Client: The target is 5-formyltetrahydrofolate cyclo-ligase, from Bacillota, and the binder is an 82-residue minibinder.
Target sequence: MAEAKRLLREKVLSLRAAMNRDERTMYSQKIQGLVTQTPEFLEANTIMLFLNFRDEIETTELTQQVLDLGKRLVLPRCAPKGMLILSQIRDLEKDIEPGRWGIREPKLEGLTRVLPEEIDCIVVPGVAFDRQGNRLGYGGGYYDRLFERVRETTPKIALAFHCQIVESIPVEVYDKKIDALITERGIMRFD
Starting binder, the first reference: MEEEEKEELIDEIIDYAYKYPYEFEEYLEENASPESKEALERFLEGLALFWARGAPIDAEEFTIEQLRDFLELGKQLEEERQ

This is the structural model for those sequences.
Amino acid sequence: MAEAKRLLREKVLSLRAAMNRDERTMYSQKIQGLVTQTPEFLEANTIMLFLNFRDEIETTELTQQVLDLGKRLVLPRCAPKGMLILSQIRDLEKDIEPGRWGIREPKLEGLTRVLPEEIDCIVVPGVAFDRQGNRLGYGGGYYDRLFERVRETTPKIALAFHCQIVESIPVEVYDKKIDALITERGIMRFD
Amino acid sequence: MEEEEKEELIDEIIDYAYKYPYEFEEYLEENASPESKEALERFLEGLALFWARGAPIDAEEFTIEQLRDFLELGKQLEEERQ
């Protein structure tokens, strides 16, 4: 199980890294546009996003758009032992700091804590996805633990490139499904 | 080369973190020597980003000796759980 997941991560991350920068930007713009058209996004007041790192789907424009629309933007800060600290962000320049490898996270100083129960829609990253709604992360269970703490009805929407879709992901008891996956080719919904 | 050795050590340490989710980080915190505490704190912060975002643990933040100490603790945890 762990070996199969590790090999799958390596394969998919290699495919994503092979995407050239212009292609990544173009697909990211399309994916971000699709997100804003969904009922889950339109109806949400408090939206949790992530800021992209390395060759992930680019999300900076979407995070700014959430602010511009007057919605409440929530971003995570990673902490040891599987903890995502959730903070409201009001200004991407003032409330965010670069961390290790330039990963942008909420500043600890002046952090505005948000309870998971307050989130109306979660937009999530991942390494790989299948057509059954399974998500493969980096193995620490950070988002799976968060999913246990949000309301059961809170939509979980993944953003990824089409190359990150695989035939099957090994599933463990504690792995949580997502509700929708958005790629440059459209929206897949899972029931 | 020294960087390659550090990367191999980090990979081995991460294997223990995969095997003992949640338990590994607590074990290191409880059992690391006082002189290793600052380096351990950096390692656990790096591990959090690795798990959540896929950011590699930066070998340049550690000495080979520090990484070997962390690996030995992982081995001790495994031995205690057998």
């Amino acid at each position: 199980m762990a070996e199969a997941k590790r090999l799958l991560r390596e394969k998919v991350l290699s495919l994503r890294a092979a995407m050239n920068r212009d292609e990544r930007t173009m697909y990211s713009q399309k994916i971000q546009g699709l997100v804003t058209q969904t009922p889950e996004f339109l109806e949400a007041n408090t939206i949790m996003l992530f800021l992209n790192f390395r060759d992930e789907i680019e999300t900076t424009e979407l995070t700014q758009q959430v602010l511009d629309l007057g919605k409440r933007l929530v971003l995570p800060r990673c902490a040891p032992k599987g903890m995502l600290i959730l903070s409201q962000i009001r200004d991407l320049e003032k409330d965010i700091e670069p961390g290790r490898w330039g990963i942008r996270e909420p500043k600890l100083e002046g952090l505005t804590r948000v309870l998971p129960e307050e989130i109306d829609c979660i937009v999530v990253p991942g390494v790989a996805f299948d057509r059954q709604g399974n998500r493969l992360g980096y193995g620490g269970g950070y988002y799976d633990r968060l999913f246990e703490r949000v309301r059961e009805t809170t939509p979980k929407i993944a953003l990824a490139f089409h190359c990150q879709i695989v035939e099957s992901i090994p599933v463990e008891v504690y792995d949580k499904k997502i509700d929708a996956l958005i790629t440059e080719r459209g929206i897949m919904r899972f029931d | 080369m020294e960087e390659e050795e550090k990367e191999e050590l980090i990979d081995e340490i991460i294997d223990y973190a995969y095997k003992y989710p949640y338990e590994f980080e607590e074990y290191l915190e409880e059992n690391a020597s006082p002189e290793s505490k600052e380096a351990l704190e950096r390692f656990l912060e790096g591990l959090a980003l690795f798990w959540a975002r896929g950011a590699p643990i930066d070998a340049e933040e550690f000495t080979i000796e520090q990484l070997r100490d962390f690996l030995e603790l992982g081995k001790q945890l495994e031995e205690e759980r057998q």
Every pose and every binding effect we discuss is computed, not measured in a laboratory. The first step makes three swaps in the binder: E25->Y + L49->M + A55->V. Is this variant worth pursuing for binding?

Consultant: No, it is predicted to bind worse, so the reference stays as it is. In the reference, E25 on helix 2 hydrogen-bonds to the backbone of the target's K81 and packs against that lysine. Y25 lies against target W101 instead. On helix 3, L49 leaves C78, R100 and I103 for F53 and R54, while V55, in the loop after that helix, now meets Y138. The whole pose shifts, so no single swap can be blamed. One plausible factor is that tyrosine lacks the negative charge that suits a lysine.

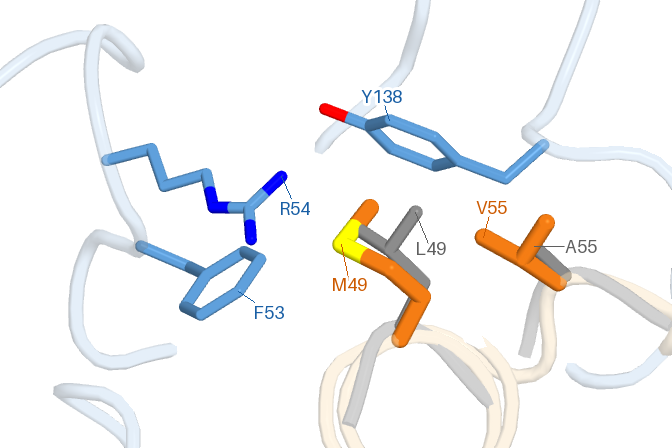
Close-up of L49->M and A55->V, old side chains gray, new ones orange and target residues F53, R54 and Y138 blue, with the old binder laid onto the new pose. Throughout, dashed lines are the polar contacts of just the one model drawn; a bond that most other predictions lack is treated as absent in the text.

Client: Next, a single swap on helix 3, F50->Y. Which direction does the affinity for the target move?

Consultant: Downward, by prediction, and the reference is kept. The binder's F50 only grazes target Y138, and Y50 does the same, so the swap adds a polar hydroxyl without a new partner. The changes appear nearby: L49 gains contact with W101, while P56 in the loop loses both its packing on W101 and its backbone hydrogen bond to that residue. These contacts don't settle why the variant falls behind.

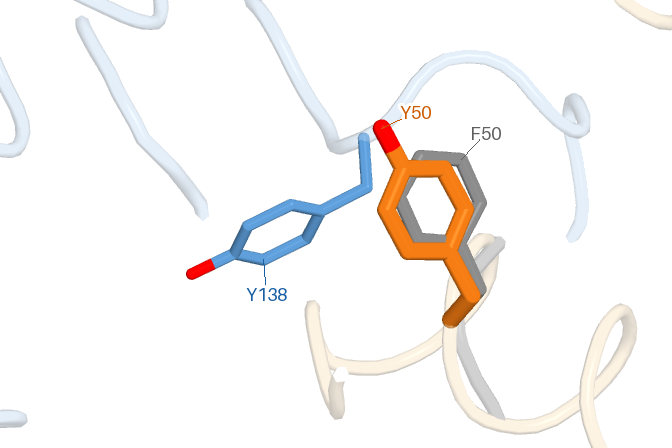
Close-up of F50->Y beside target residue Y138.

Client: Now R53->H + E61->Q, the first near the end of helix 3 and the second in the loop beyond it. Might this variant be expected to bind the target more poorly?

Consultant: No, binding should be about the same, so nothing is carried forward. R53 begins with a salt bridge to the target's E56 and a hydrogen bond to the backbone of L51. H53 gives up both and packs on F53, E56 and Y138. E61 loses its salt bridge with R100, and Q61 finds no steady partner. The pose also moves, and its new packing may offset the lost charge pairs, though the pair of swaps can't show which matters more.

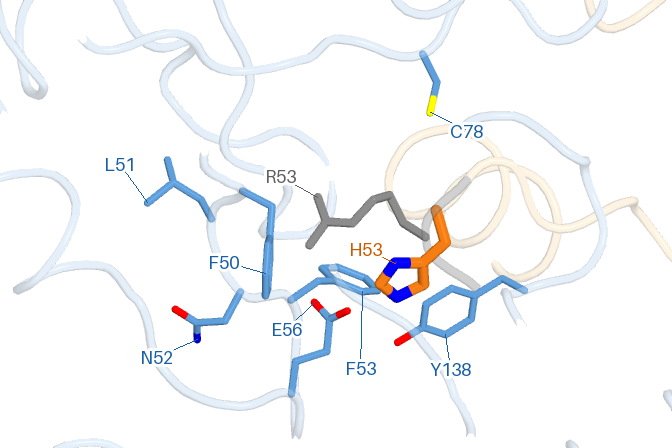
Close-up of R53->H with target residues F50, L51, N52, F53, E56, C78 and Y138.

Client: I'm tempted to drop F50->K + A52->G, both on helix 3, from the panel. Would that mean missing a better binder?

Consultant: No, drop it; predicted binding declines sharply. A52 packs on the target's C78 and Y142, whereas G52 has only faint contact with them and with Y138. K50 touches Y138 as lightly as F50 did. Elsewhere on the helix, L44 comes away from P80, A48 from C78, and E45 loses its salt bridge with R100. Glycine has no side chain to pack with, which may contribute, but the added charge at position 50 arrives at the same time. The reference is unchanged.

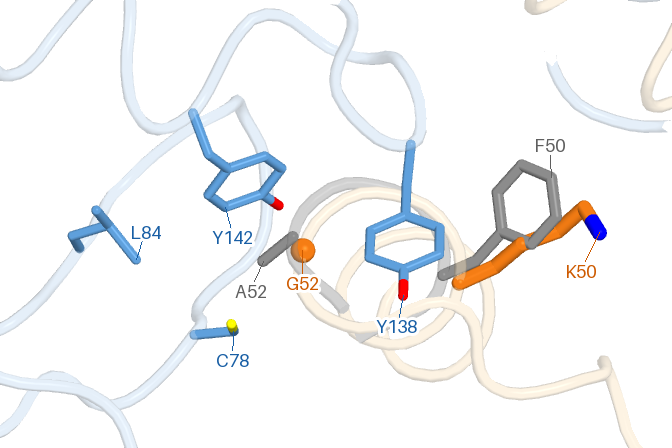
Close-up of A52->G and F50->K with target residues C78, L84, Y138 and Y142.

Client: The next step combines Y22->M, in the loop before helix 2, with E45->M + F50->V on helix 3. Is it worth pursuing for binding?

Consultant: No, it is expected to bind far worse, and the reference stands. Y22 starts with a hydrogen bond to target R145 and packing against it, E45 with a salt bridge to R100, and F50 with a light touch on Y138. The variant's placement is too uncertain for its new contacts to be read. Methionine is nonpolar and can't replace the polar interactions at 22 or 45, which may be part of the problem. The three swaps can't be separated.

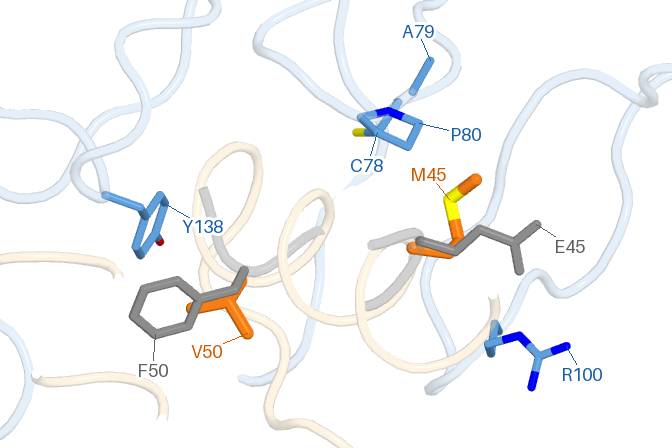
Close-up of E45->M and F50->V with target residues C78, A79, P80, R100 and Y138.

Client: Take E26->D on helix 2 with A55->V + D58->P in the loop after helix 3. Which direction does the affinity move?

Consultant: Upward, by prediction, so all three swaps enter the reference. E26 hardly reaches target K81, while D26 forms a salt bridge with it. V55 keeps F53 and exchanges W101 for I103, and P58 packs on W101 as D58 did. Around them, A48 gains P80, L49 gains W101, and R53 gains the target's F50. P56 loses its packing and backbone hydrogen bond to W101, yet the prediction still improves. The new charge pair with K81 is a reasonable partial explanation, but the credit belongs to the set.

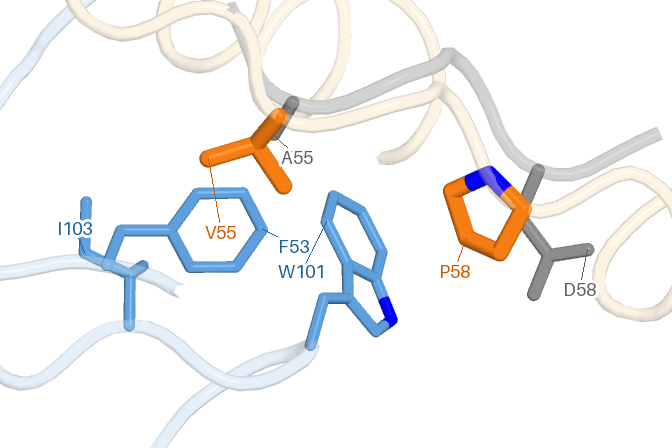
Close-up of A55->V and D58->P with target residues F53, W101 and I103.

Client: From this new reference, try R42->K at the start of helix 3. Might it be expected to bind the target more poorly?

Consultant: No, binding should be about the same, and R42 remains. The arginine only brushes target W101, while K42 packs against it. That extra contact brings no predicted gain. Both side chains are positively charged, so the exchange is a mild one, which fits the flat result.

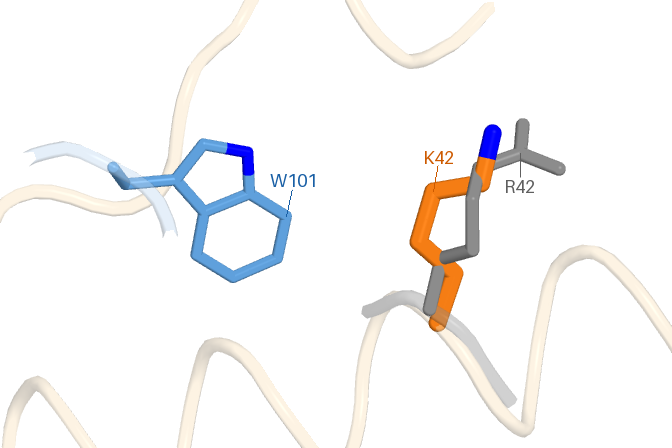
Close-up of R42->K beside target residue W101.

Client: I'm tempted to drop A48->F + A52->I, two larger side chains on helix 3. Would that mean missing a better binder?

Consultant: No, drop it; binding is predicted to be far worse. In the reference, A48 nestles against the target's C78, A79, P80 and Y142, and A52 against C78 and Y142. With both swaps in place, the pose can't be predicted with enough certainty to list new contacts. The likely difficulty is size: two small residues already close to the target become bulky ones. The step can't say which is the more harmful, and the reference doesn't change.

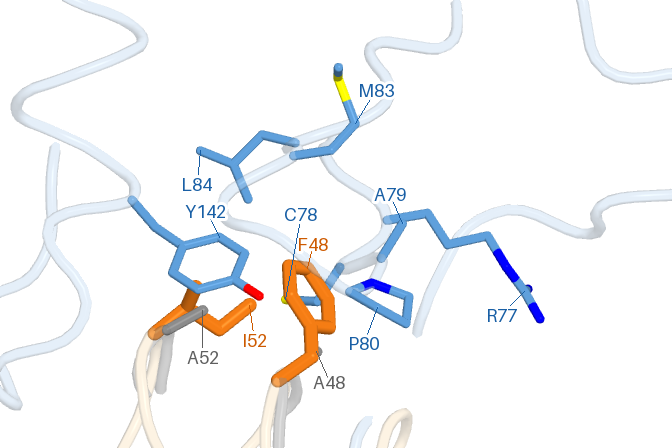
Close-up of A48->F and A52->I, with the variant laid onto the earlier design's pose and target residues R77, C78, A79, P80, M83, L84 and Y142.

Client: Back to the loop before helix 2, with Y22->W alone. Is it worth pursuing for binding?

Consultant: No, it is predicted to bind worse, so Y22 stays. In the current reference, the tyrosine makes only slight contact with target R145 and Y174. W22 packs on K81, G82 and R145, which looks like a fuller set of contacts. The result runs against that count, and the contacts don't explain it. The useful lesson is that touching more of the target needn't improve the prediction.

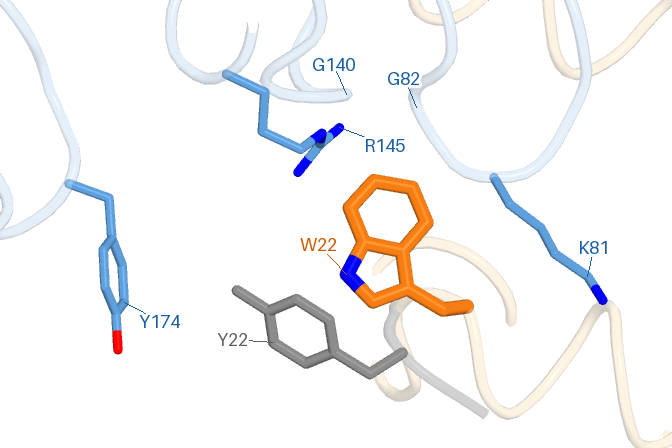
Close-up of Y22->W with target residues K81, G82, G140, R145 and Y174.

Client: Now D26->N on helix 2 with A48->S on helix 3. Which direction does the affinity move?

Consultant: Downward, by prediction, and neither swap is kept. D26 has a salt bridge with the target's K81; N26 keeps a hydrogen bond there but no charge. A48 packs on C78, A79, P80 and Y142, whereas S48 retains only A79 and Y142. Losing a negative charge opposite a lysine is a plausible cost, and so is placing a polar serine in a packed spot. With both made together, their shares remain unknown.

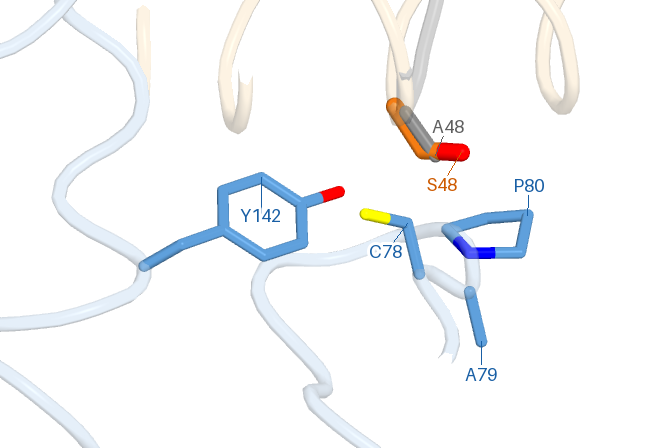
Close-up of A48->S with target residues C78, A79, P80 and Y142.

Client: Consider R53->K on helix 3, one positive side chain for another. Might it be expected to bind the target more poorly?

Consultant: Yes, far poorer binding is expected, and here one swap accounts for it. R53 packs on the target's F50 and I103, hydrogen-bonds to the backbone of L51 and forms a salt bridge with E56. K53 keeps the L51 hydrogen bond but loses the other three contacts, packing on C78 instead, while A48 loses P80. Charge alone evidently isn't enough; the arginine's larger side chain may matter. The earlier R53->H came out level, but with E61->Q, in a shifted pose and against an older reference. R53 stays.

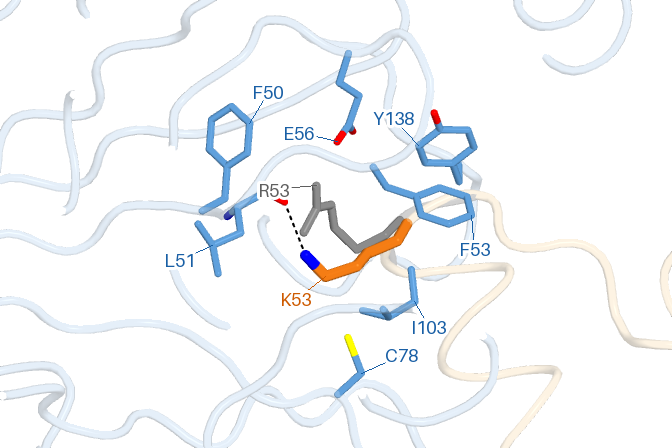
Close-up of R53->K with target residues F50, L51, F53, E56, C78, I103 and Y138.

Client: I'm tempted to drop P58->D, which restores the starting residue in the loop after helix 3. Would that mean missing a better binder?

Consultant: No, drop it; predicted binding declines. P58 and D58 both pack on target W101, so the listed contacts don't tell them apart. A nonpolar proline may simply suit the face of an aromatic tryptophan better than a charged aspartate. Because this swap is made alone, it shows that P58 helps the current reference, something the earlier three-swap step couldn't establish. P58 is retained.

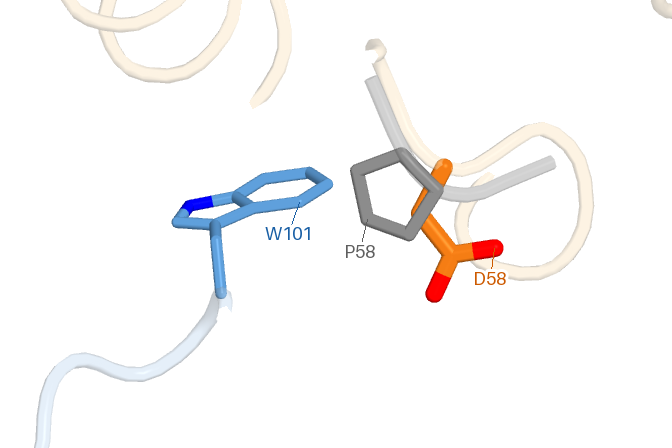
Close-up of P58->D beside target residue W101.

Client: The next step enlarges three positions: Y18->W on helix 1 and L49->Y + F50->W on helix 3. Is it worth pursuing for binding?

Consultant: No, it is expected to bind far worse, and the reference holds. Y18 hydrogen-bonds to the backbone of target Y138 and packs on G139; W18 keeps G139, adds R9 and loses the hydrogen bond. Y49 keeps C78 and W101, and trades I103 for packing and a hydrogen bond with E105. W50 still only skims Y138. W51 gains a backbone hydrogen bond with G140 and V55 gains W101, but A48 loses P80, R53 loses the target's F50, and P56 loses F53. The added bulk may disturb the neighboring fit, though no one swap can be singled out.

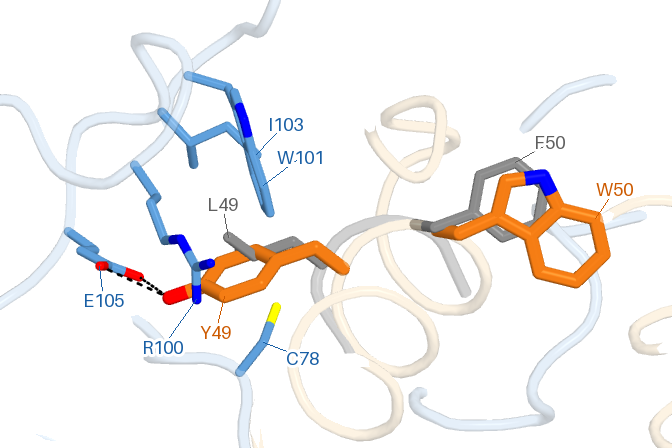
Close-up of L49->Y and F50->W with target residues C78, R100, W101, I103 and E105.

Client: Now R53->Q on helix 3 with P58->W in the following loop. Which direction does the affinity move?

Consultant: Sharply downward, by prediction, so both original residues stay. Q53 keeps the hydrogen bond to the backbone of the target's L51 and adds one to E56, but it has no charge with which to replace R53's salt bridge. It packs on F53, E56 and I103. W58 remains against W101, as P58 was. Y22 gains R145 and V55 gains W101, while A48 loses P80. The missing charge at 53 is a plausible contributor, but the tryptophan at 58 could also be costly.

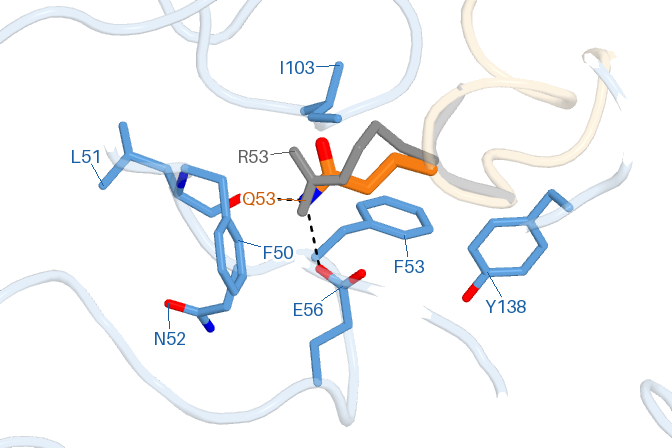
Close-up of R53->Q with target residues F50, L51, N52, F53, E56, I103 and Y138.

Client: Next comes A52->I on helix 3 with G54->T in the loop right after it. Might this variant be expected to bind the target more poorly?

Consultant: Yes, much poorer binding is expected, and the reference is unchanged. A52 packs on the target's C78 and Y142, and G54 lies lightly against F53 and Y138. The variant's pose is again too uncertain to show what replaces those contacts. Both swaps add bulk close to the target, a likely source of trouble. I52 has now appeared in two steps with heavy predicted losses, but each time with a partner, so the case against it is suggestive.

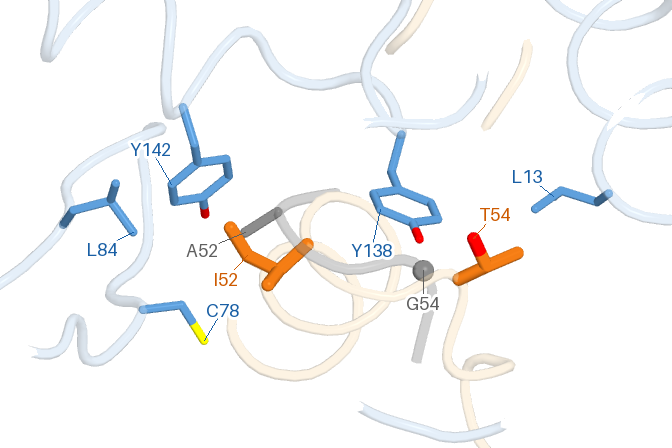
Close-up of A52->I and G54->T with target residues L13, C78, L84, Y138 and Y142.

Client: I'm tempted to drop Y18->L on helix 1 with E25->V + E29->D on helix 2. Would that mean missing a better binder?

Consultant: No, drop it; binding is predicted to fall a long way. Y18 loses its hydrogen bond to the backbone of target Y138, and L18 barely meets G139. V25 still packs on K81 but can't make E25's hydrogen bond to that residue's backbone. D29 is still acidic, yet it has no steady contact in place of E29's salt bridge with K81. A48 also loses P80, and E61 loses W101. Fewer polar and charged links probably hurt, but the three swaps share the blame. The reference stays put.

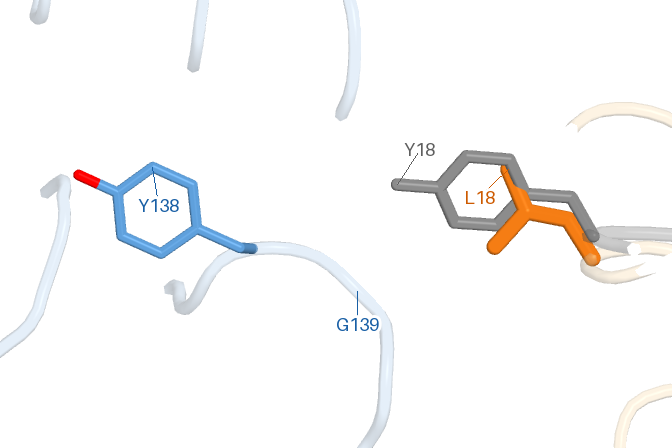
Close-up of Y18->L with target residues Y138 and G139.

Client: Try W51->M alone, in the middle of the helix 3 contact surface. Is it worth pursuing for binding?

Consultant: Yes, it is predicted to bind better, and M51 joins the reference. W51 packs on the target's G139, G140 and Y142. M51 keeps G140 and Y142, and its backbone hydrogen-bonds with the backbone of G140. Y22 now packs on K81, G82 and R145, while R53 loses the target's F50. A smaller but still nonpolar side chain may suit this spot better than the bulky tryptophan. Since nothing else is changed, the predicted gain belongs to this swap.

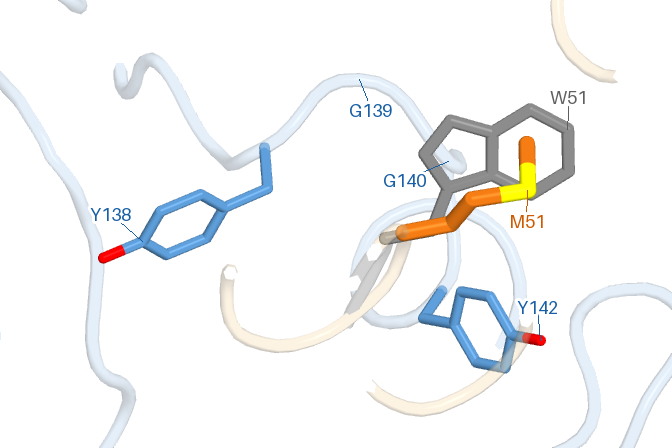
Close-up of W51->M with target residues Y138, G139, G140 and Y142.

Client: From there, take Y22->E in the loop before helix 2 with E45->H on helix 3. Which direction does the affinity move?

Consultant: Upward, by prediction, so both swaps enter the reference. Y22 packs on K81, G82 and R145; E22 keeps K81 and forms a salt bridge with R145. E45 gives up a salt bridge with R77, and H45 hydrogen-bonds to E105 instead. L49 gains E105, while A52 loses C78. An acidic side chain between a lysine and an arginine makes good sense by charge, but this step doesn't divide the credit between 22 and 45.

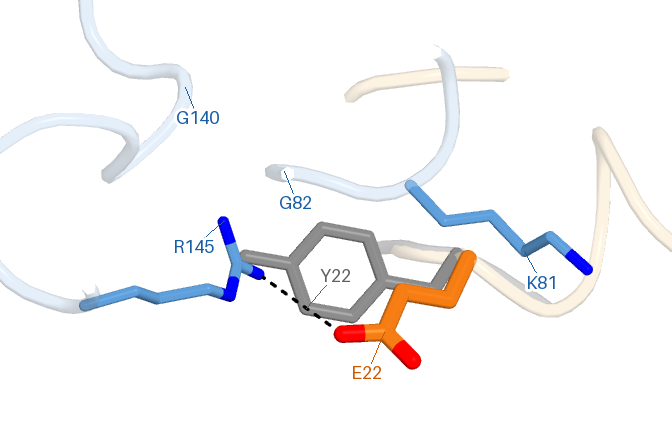
Close-up of Y22->E with target residues K81, G82, G140 and R145.

Client: Which design comes out on top overall, and what does this target want from a binder?

Consultant: The last reference is the overall best, predicted to bind far better than the start. It carries E22, D26, H45, M51, V55 and P58.
Final binder: MEEEEKEELIDEIIDYAYKYPEEFEDYLEENASPESKEALERFLHGLALFMARGVPIPAEEFTIEQLRDFLELGKQLEEERQ

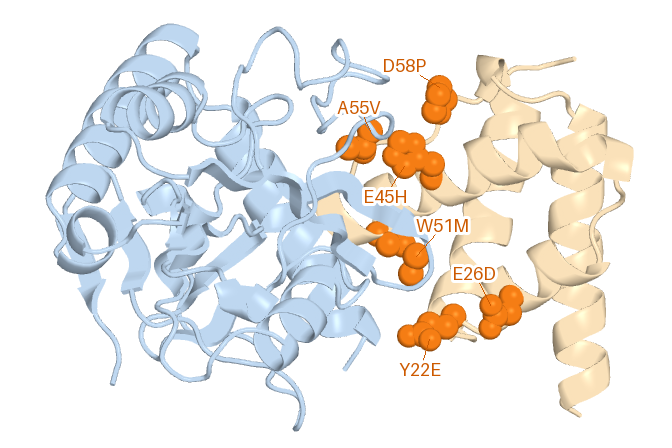
The whole final complex, target pale blue and binder pale orange, with the side chains that differ from the start shown as orange spheres.

Client: And the lessons, position by position?

Consultant: The predictions favor negative charge facing the target's K81 and R145. E25, D26 and E29 serve K81, while E22 reaches both. Replacements that weaken this group decline, though always alongside other swaps. On helix 1, Y18 looks worth keeping for its hydrogen bond to the backbone of Y138; W and L both fall far behind, again in combinations.

On helix 3, small alanines are favored at 48 and 52, against the surface around C78, A79 and Y142. Larger residues, a serine at 48 and a glycine at 52 all appear in losing steps, none tested alone. L49 and F50 also look best left as they are; of their replacements, only F50->Y is isolated. M51 is the clearer lesson: nonpolar, but less bulky than tryptophan. H45 is promising beside E105, with its credit shared with E22. Position 42 accepts either R or K.

R53 deserves particular care, because it pairs with E56 and reaches the backbone of L51. Lysine alone is predicted to be far worse, and only the histidine variant, in an older and shifted pose, holds level. In the loop beyond, P58 is favored over aspartate against W101, while V55 is supported only as part of a winning set. Above all, avoid bulk in the alanine positions, avoid giving up acids near K81, and don't judge a swap by how many contacts it gains.